Designing a nanobody against a DUF4406 domain

A threonine, lodged among greasy side chains where a helix gives way to a loop, marks the site considered here on a DUF4406 domain-containing protein from Clostridiales bacterium. Every structure and binding effect below is a computer model's estimate, and none has been measured.

Target: MNADNLIVKLKQIQLGILPAESITEDVDPLIELLELLTIERISVPPAGENSVFIAGDISGHMDVLLRRNLDAENLLKRHGHKVLNPLTIIPEKTGWQPAMRICLQALIKNCSSIALYPDWNKSRDAQVQFLLASQLGYNVIRL

Starting nanobody: EVQLVESGGGLVQAGGSLRLSCVASGITSLSYAMAWYRQPPGNERDWVATIVPKATAYADSVKGRFTVSRDNAKNTLYLQMNSLEPEDTATYYCWDYFRQIWGQGTLVTVSS

Modelled complex:
Amino acid sequence: MNADNLIVKLKQIQLGILPAESITEDVDPLIELLELLTIERISVPPAGENSVFIAGDISGHMDVLLRRNLDAENLLKRHGHKVLNPLTIIPEKTGWQPAMRICLQALIKNCSSIALYPDWNKSRDAQVQFLLASQLGYNVIRL
Amino acid sequence: EVQLVESGGGLVQAGGSLRLSCVASGITSLSYAMAWYRQPPGNERDWVATIVPKATAYADSVKGRFTVSRDNAKNTLYLQMNSLEPEDTATYYCWDYFRQIWGQGTLVTVSS
């Protein structure tokens, strides 16, 4: 299942066009995480958990993705930010759904800001990450 | 308590080679993502190299001369440094991205 197909399916489920079980492997971990976000204990990240999450693709050409995210991470650190770079927390041999779940959990647990590349809206992964952060009122940093 | 301990630093002539090691102590393994940074005398800490499960990345100043690698069985991160230049003189630190901890540092001095 590729990331482009997941966003379309999630929108179709939200609109009632598709049943939730039509993409259960892709959707159930994300729905569980989204439901967790609606409980009041996660509406404001804890003080001291103020890392900046770098939004972007979590799979693909990893050499290119890693270099781009490390450049952004080092820039943000020079400006005094703590940074959560998603490409540094994904275990080996992790499929997209488990990897995205890990990244979204870290976004919720460890971050209060999200950093966006100029082309973030062309990335399905970044759109999922930003949707969550936007609904939770995260600070937005444009790279 | 998890600690990172670097070793392998020392004095080396320009053009020489060194291999640095970073060992994680305690009961846990190295994190999936690890890095080397360096702090030249009187300067800020600069990024050198990063290793993640599917990729490595290097600062432009060391690319082609330095190689980061790991041995998970020995719980050890390595930095192979070849063709050393005086500008490589620094205290070298390993960094654990997940745990957000630094090692103690190991001094590398490159003489001309």
């Amino acid at each position: 299942m590729n990331a482009d197909n997941l966003i379309v399916k999630l929108k179709q489920i939200q609109l009632g066009i598709l049943p939730a079980e039509s993409i259960t492997e892709d959707v159930d971990p994300l729905i569980e995480l989204l439901e967790l976000l609606t409980i009041e204990r996660i509406s404001v990240p804890p003080a001291g958990e103020n890392s900046v999450f770098i939004a972007g693709d979590i799979s693909g050409h990893m050499d290119v993705l890693l270099r781009r995210n490390l450049d952004a991470e080092n820039l943000l650190k020079r400006h005094g930010h703590k940074v959560l770079n998603p490409l540094t927390i994904i275990p080996e041999k992790t499929g997209w759904q488990p990897a995205m779940r890990i990244c979204l959990q870290a976004l919720i647990k460890n971050c209060s800001s999200i950093a966006l590349y100029p082309d973030w809206n062309k990335s399905r992964d970044a759109q999922v990450q930003f949707l969550l952060a936007s609904q939770l009122g995260y600070n937005v940093i444009r790279l | 308590e998890v600690q990172l301990v670097e070793s392998g630093g020392g004095l080396v002539q320009a053009g020489g080679s060194l291999r640095l090691s970073c060992v994680a102590s305690g009961i846990t393994s190295l994190s999936y993502a690890m890095a080397w940074y360096r702090q030249p005398p009187g300067n800020e800490r600069d990024w050198v190299a990063t290793i993640v499960p599917k990729a490595t990345a290097y600062a432009d100043s060391v690319k082609g001369r330095f190689t980061v690698s790991r041995d998970n069985a020995k719980n050890t991160l390595y930095l192979q440094m070849n063709s050393l230049e005086p500008e490589d003189t620094a205290t070298y630190y390993c960094w654990d991205y997940f745990r957000q901890i630094w090692g103690q540092g190991t001094l590398v001095t490159v003489s001309s």

Residues are numbered sequentially along each chain. Changes are always in the nanobody, and each mutant is built on and compared with the incumbent, the best design so far. The starting design has no reliable docked position, so its contacts are unknown.

Does the mutant with A33Q in CDR1 and T50L in CDR2 gain or lose affinity?

Prediction: It loses affinity. Both side chains grow, but no dependable pose emerges to explain the result.

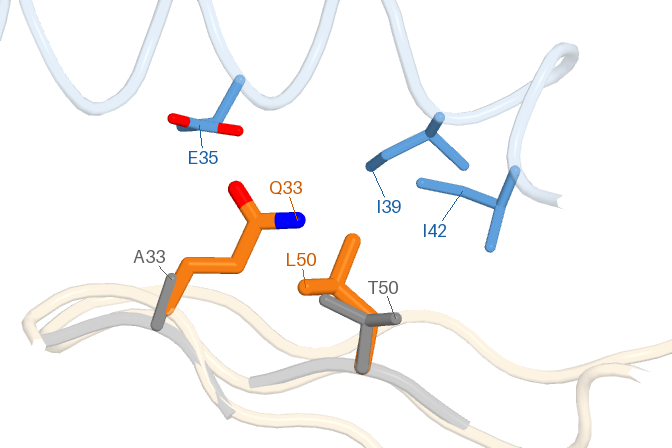
A33Q and T50L near target Glu35, Ile39 and Ile42, with the old binder laid onto the new pose; old side chains are gray, new ones orange and target residues blue. In every panel, a dashed line is a polar contact in that particular model; the discussion ignores those that don't recur across predictions.

True or false: A33W in CDR1 with A55V in CDR2 would favor binding.

Prediction: False; it would disfavor binding. Extra hydrophobic bulk in place of these alanines leaves the docking uncertain.

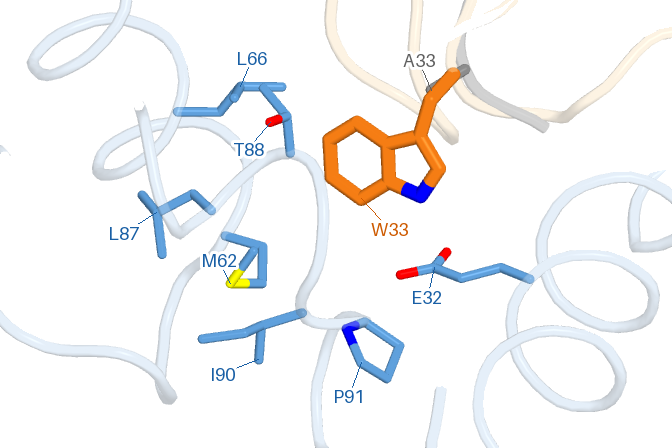
A33W near target Leu66, Leu87 and Thr88, old binder overlaid on the new pose.

Up, down or flat: how do T50K and P53L, both in CDR2, affect binding?

Prediction: Down. The loop gains a positive charge and gives up a rigid proline, without finding a clear seat.

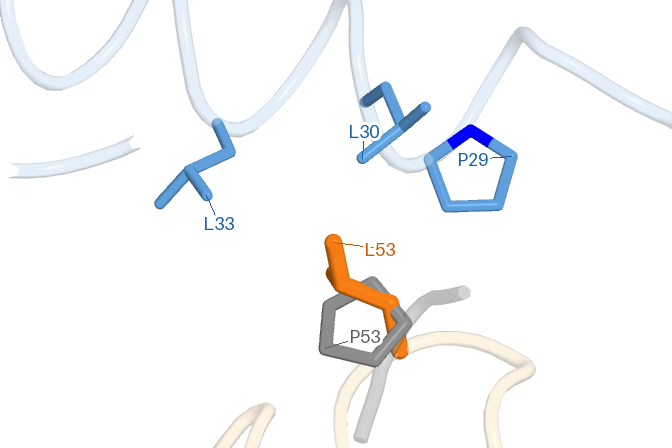
P53L near target Pro29, Leu30 and Leu33, old binder overlaid on the new pose.

Do P53N and K54E, which replace the proline and reverse its neighbor's charge, gain or lose affinity?

Prediction: They lose affinity. No trustworthy contacts show why.

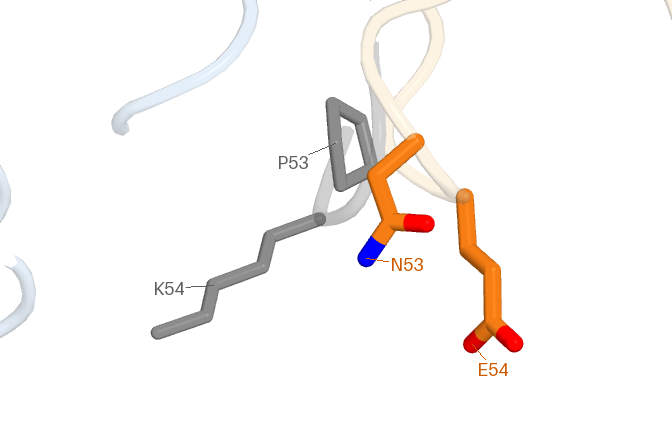
P53N and K54E, old binder overlaid on the new pose, with no target residue close enough to draw.

True or false: V52W in CDR2 with Y97M in CDR3 would favor binding.

Prediction: False; binding would weaken. One loop gains a ring and the other loses one, and the placement stays unresolved.

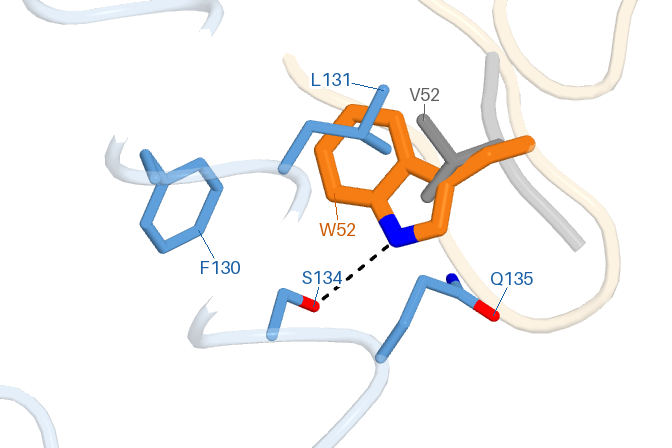
V52W near target Phe130, Leu131 and Gln135, old binder overlaid on the new pose.

Which way does binding move with P53A and Y97W, which loosen CDR2 and enlarge a CDR3 ring?

Prediction: Down. Again there is no firm pose to interpret.

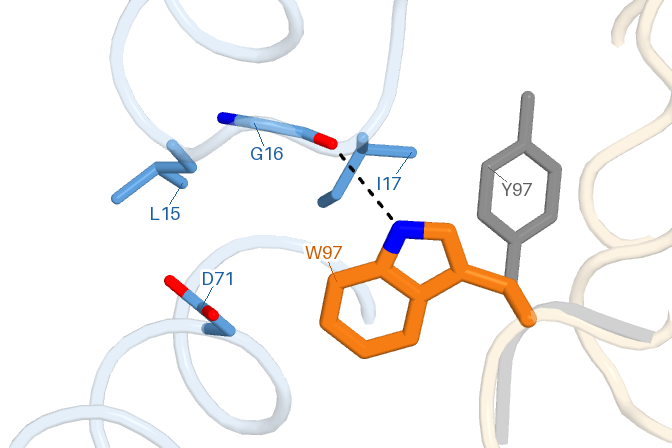
Y97W near target Leu15, Ile17 and Asp71, old binder overlaid on the new pose.

Is affinity gained or lost with P53S in CDR2 and Q100G in CDR3?

Prediction: It is lost. Both changes should add flexibility, which can make binding costlier, though no reliable structure supports that guess.

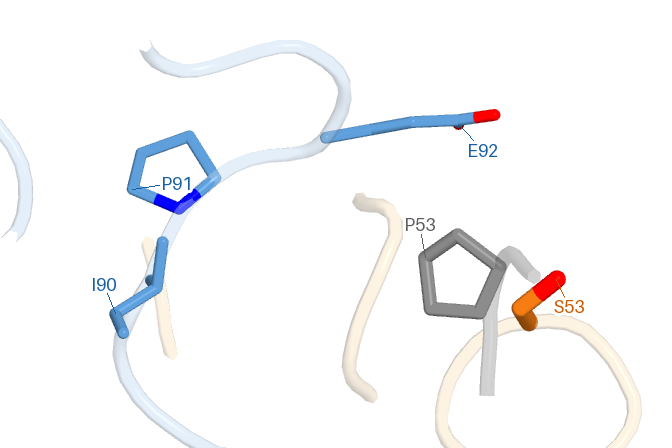
P53S near target Ile90, Pro91 and Glu92.

True or false: T56H in CDR2 with Y97K in CDR3 would favor binding.

Prediction: False; it would disfavor binding. The docking remains doubtful, and neither change can be blamed separately.

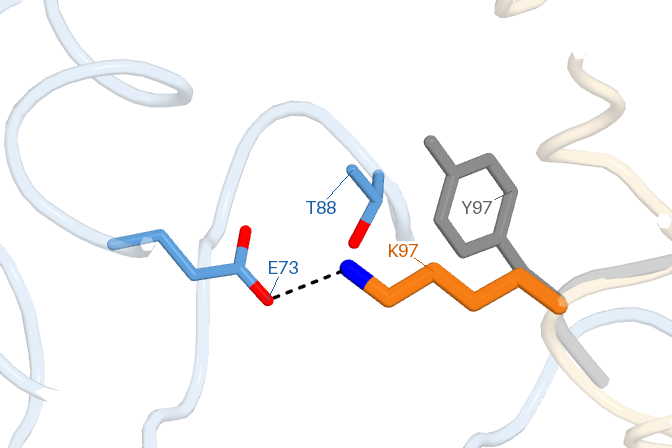
Y97K near target Glu73 and Thr88, old binder overlaid on the new pose.

Up, down or flat: what follows from K54R in CDR2 and F98N in CDR3?

Prediction: Up, by a large margin, and this mutant becomes the incumbent. A credible pose appears, with Arg54 grazing the target's Asp63 and Lys93, and Asn98 brushing its Ser43, Pro45 and Thr88. Such light contacts hardly explain the gain. Perhaps a small polar residue fits where phenylalanine could not, but the credit belongs to the pair.

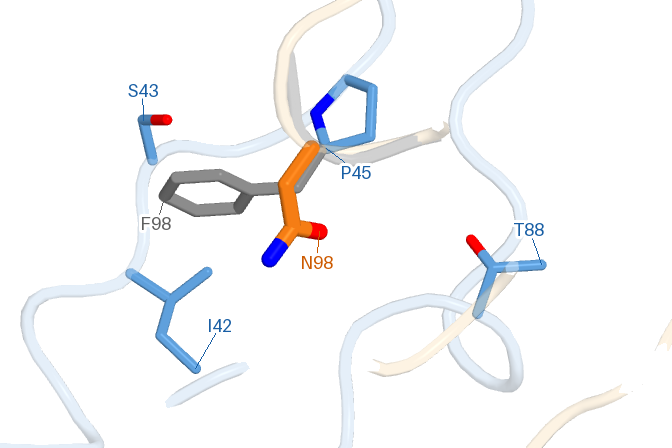
F98N near target Ile42, Ser43, Pro45 and Thr88, old binder overlaid on the new pose.

Ser29 in CDR1 has no steady contact, while Tyr97 hydrogen-bonds to the target's Glu73 and rests on its Thr88. Do S29F and Y97K gain or lose affinity?

Prediction: They gain a great deal, and both pass into the new incumbent. Phe29 lies against the target's Thr38 and Ile42, plausibly covering exposed hydrophobic surface. Lys97 still rests on Thr88 and forms a salt bridge with Glu73, despite the like charge of the target's nearby Lys77.

Elsewhere, the nanobody's Tyr32 picks up the target's Ser43, and Val52 its Leu87. Framework Trp47 shifts from the target's Asn74 to its Arg67, and the nanobody's Lys63 no longer sits near that arginine's like charge. Y97K fared worse earlier alongside T56H, so any benefit from it seems to depend on context.

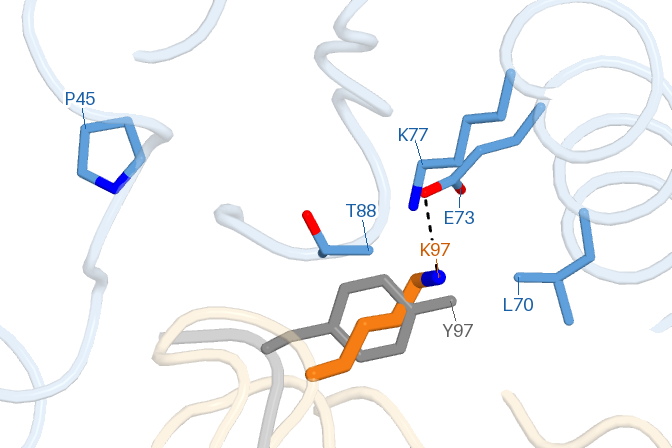
Y97K among target Leu70, Glu73, Lys77 and Thr88.

Tyr32 in CDR1 nestles among the target's Ile39, Ile42, Ser43, Ile89, Ile90 and Pro91, and Val52 meets its Leu66, Leu87 and Thr88. True or false: Y32S with V52I would favor binding.

Prediction: False; binding would fall sharply. Ile52 keeps the valine's partners, whereas Ser32 only skims Thr88. Losing the ring from its hydrophobic pocket is the likelier cause, though the changes are not tested apart.

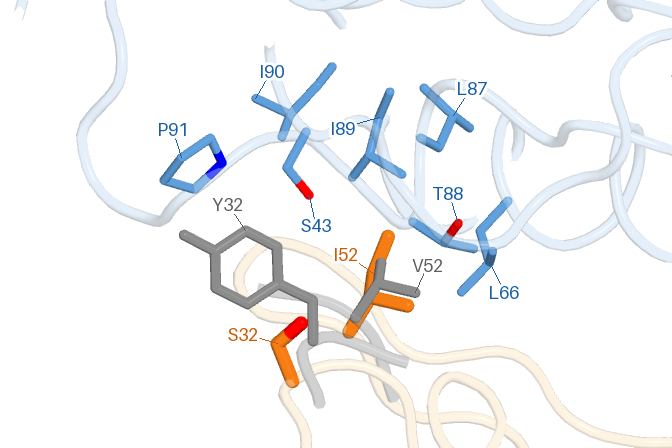
Y32S and V52I near target Ser43, Leu66, Leu87, Thr88, Ile90 and Pro91.

In CDR2, Ala55 sits on the target's Met62 and Leu66, and the backbone of Tyr58 hydrogen-bonds to its Arg67. Do A55D and Y58W send binding up, down or nowhere?

Prediction: Far down, with no dependable pose left. Aspartate would probably suit this greasy spot poorly, especially beside the target's acidic Asp63.

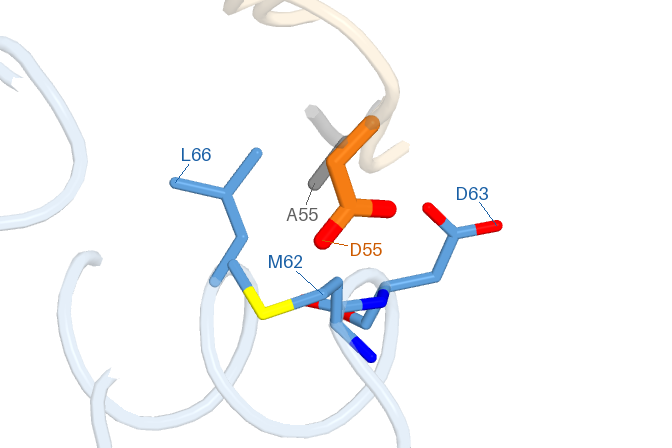
A55D near target Met62, Asp63 and Leu66, mutant overlaid on the incumbent's pose.

Pro53 lies against the target's Pro91 and Glu92, and the backbone of Thr56 hydrogen-bonds to its Asp63. Do P53T and T56M gain or lose affinity?

Prediction: They lose heavily, and the docking becomes uncertain. Methionine could make the same backbone bond, but proline may be holding the loop in the shape these contacts require.

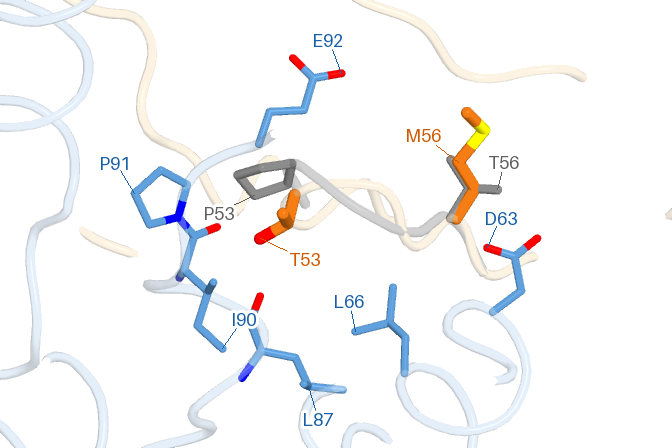
P53T and T56M near target Asp63, Pro91 and Glu92, mutant overlaid on the incumbent's pose.

Pro53 leans on the target's Pro91 and Glu92, while Lys97 pairs with its Glu73. True or false: P53M with K97N would favor binding.

Prediction: False; it would strongly disfavor binding. No firm pose survives. Asparagine is short and neutral, so it cannot make the salt bridge, and losing proline may add to the cost.

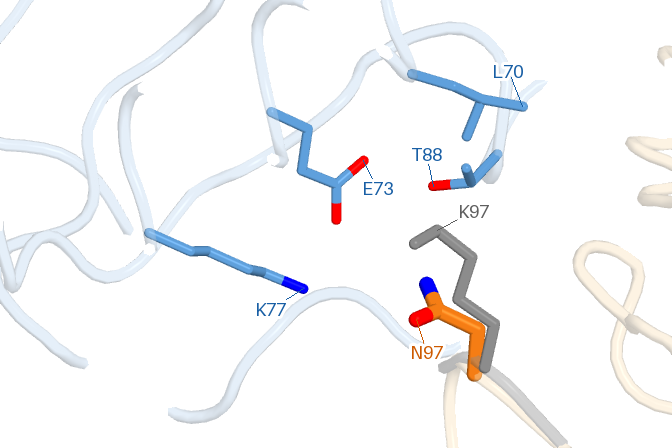
K97N near target Leu70, Glu73, Lys77 and Thr88, mutant overlaid on the incumbent's pose.

Val52 and Ala55 together cover the target's Met62, Leu66, Leu87 and Thr88. Up, down or flat for V52T with A55G?

Prediction: Steeply down, and the placement turns unreliable. Threonine swaps a methyl for a hydroxyl and glycine drops a methyl, so both likely weaken the hydrophobic fit.

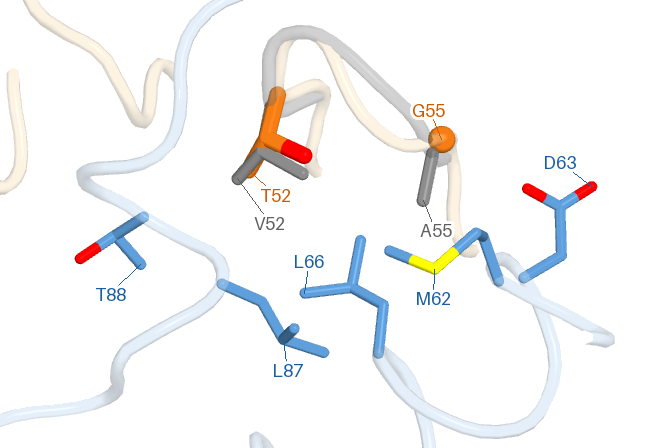
V52T and A55G near target Met62, Leu66, Leu87 and Thr88, mutant overlaid on the incumbent's pose.

Pro53 contacts the target's Pro91 and Glu92, and Arg99 in CDR3 lightly touches its Arg41, Ile42 and Val44. Is affinity gained or lost with P53V and R99N?

Prediction: Much is lost, along with any clear pose. Arg99 makes so little contact that suspicion falls on replacing proline, whose backbone constraint valine cannot copy.

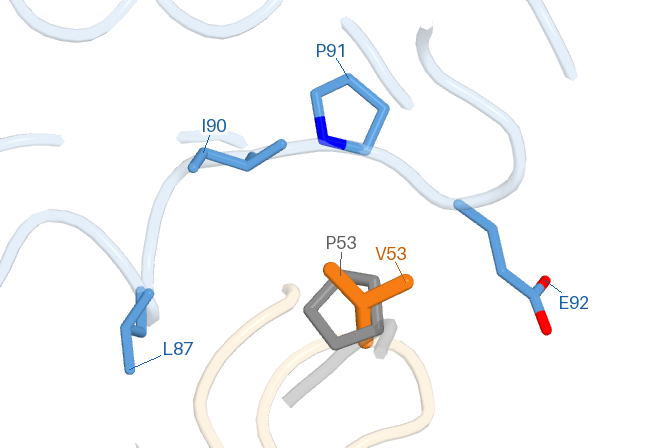
P53V near target Leu87, Ile90, Pro91 and Glu92, mutant overlaid on the incumbent's pose.

Asn98 rests on the target's Val44 and hydrogen-bonds to its Thr88 backbone, and Pro53 meets its Pro91 and Glu92. True or false: P53Y with N98Y would favor binding.

Prediction: False; binding would drop greatly. The docking is unresolved, as it was with phenylalanine at 98. A ring may crowd this spot and forfeit the hydrogen bond, though the proline is gone too.

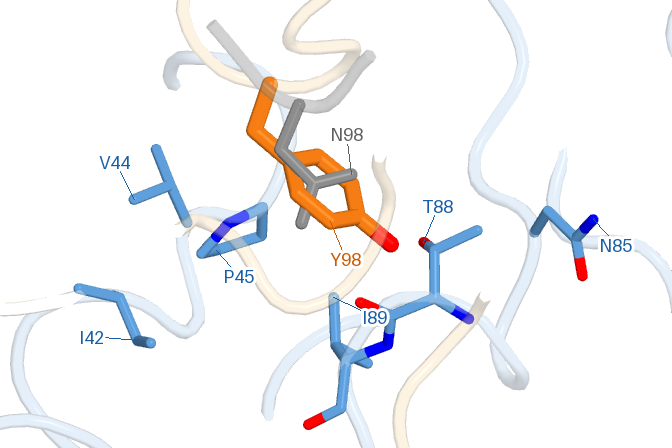
N98Y near target Val44, Pro45 and Thr88, mutant overlaid on the incumbent's pose.

Ala55 touches the target's Met62 and Leu66, while Lys97 reaches its Glu73 and Thr88. Which way do A55R and K97G move binding?

Prediction: Far down, leaving no credible pose. Arginine is probably too large and polar for alanine's place, and glycine offers neither charge nor side-chain packing.

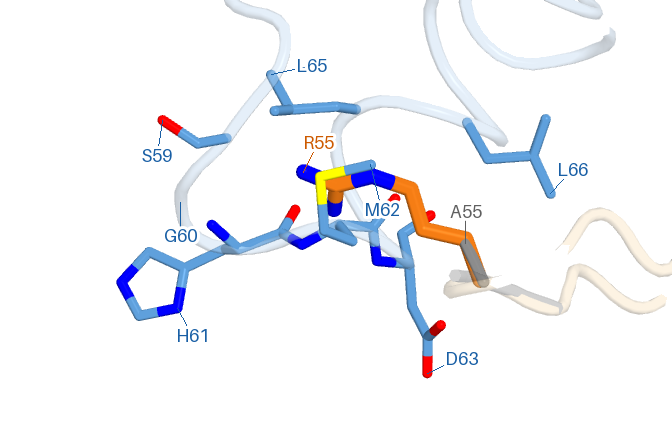
A55R near target Met62, Asp63 and Leu66, mutant overlaid on the incumbent's pose.

The best design overall carries S29F, K54R, Y97K and F98N. It is predicted to bind far better than the start, through a confidently modelled interface.

Final nanobody: EVQLVESGGGLVQAGGSLRLSCVASGITFLSYAMAWYRQPPGNERDWVATIVPRATAYADSVKGRFTVSRDNAKNTLYLQMNSLEPEDTATYYCWDKNRQIWGQGTLVTVSS

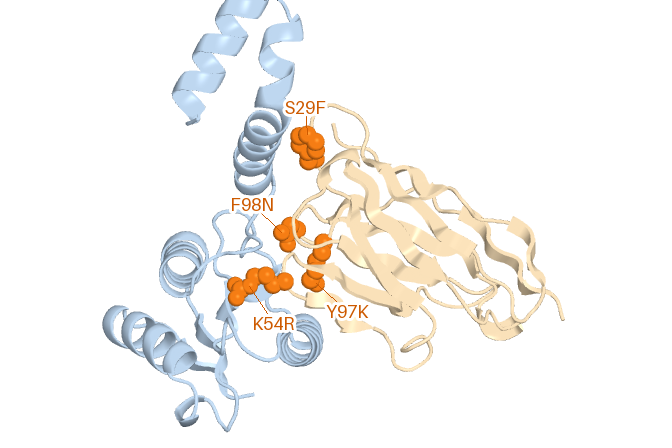
The whole final complex, target pale blue and nanobody pale orange, with side chains that differ from the start as orange spheres.

What does this target want from a binder? The predictions favor aromatic residues at nanobody positions 29 and 32, over the hydrophobic patch around the target's Ile42. In CDR2 they favor compact nonpolar residues, Val52, Pro53 and Ala55, against the target's Met62, Leu66, Leu87 and Pro91. Arg54 lies along its Met62, Ile90 and Glu92 and hydrogen-bonds to its Ile58 backbone. In CDR3, a long positive side chain at 97 suits the target's Glu73, and a small amide at 98 suits its Thr88 backbone. The framework contributes too, with Trp47 on the target's Arg67 and Leu70, and Asp60 forming a salt bridge to that arginine.

The predictions argue against replacing Pro53, shrinking Tyr32, putting charge at 55, shortening Lys97 or placing a ring at 98. Since every change comes with a partner, these preferences remain inferences.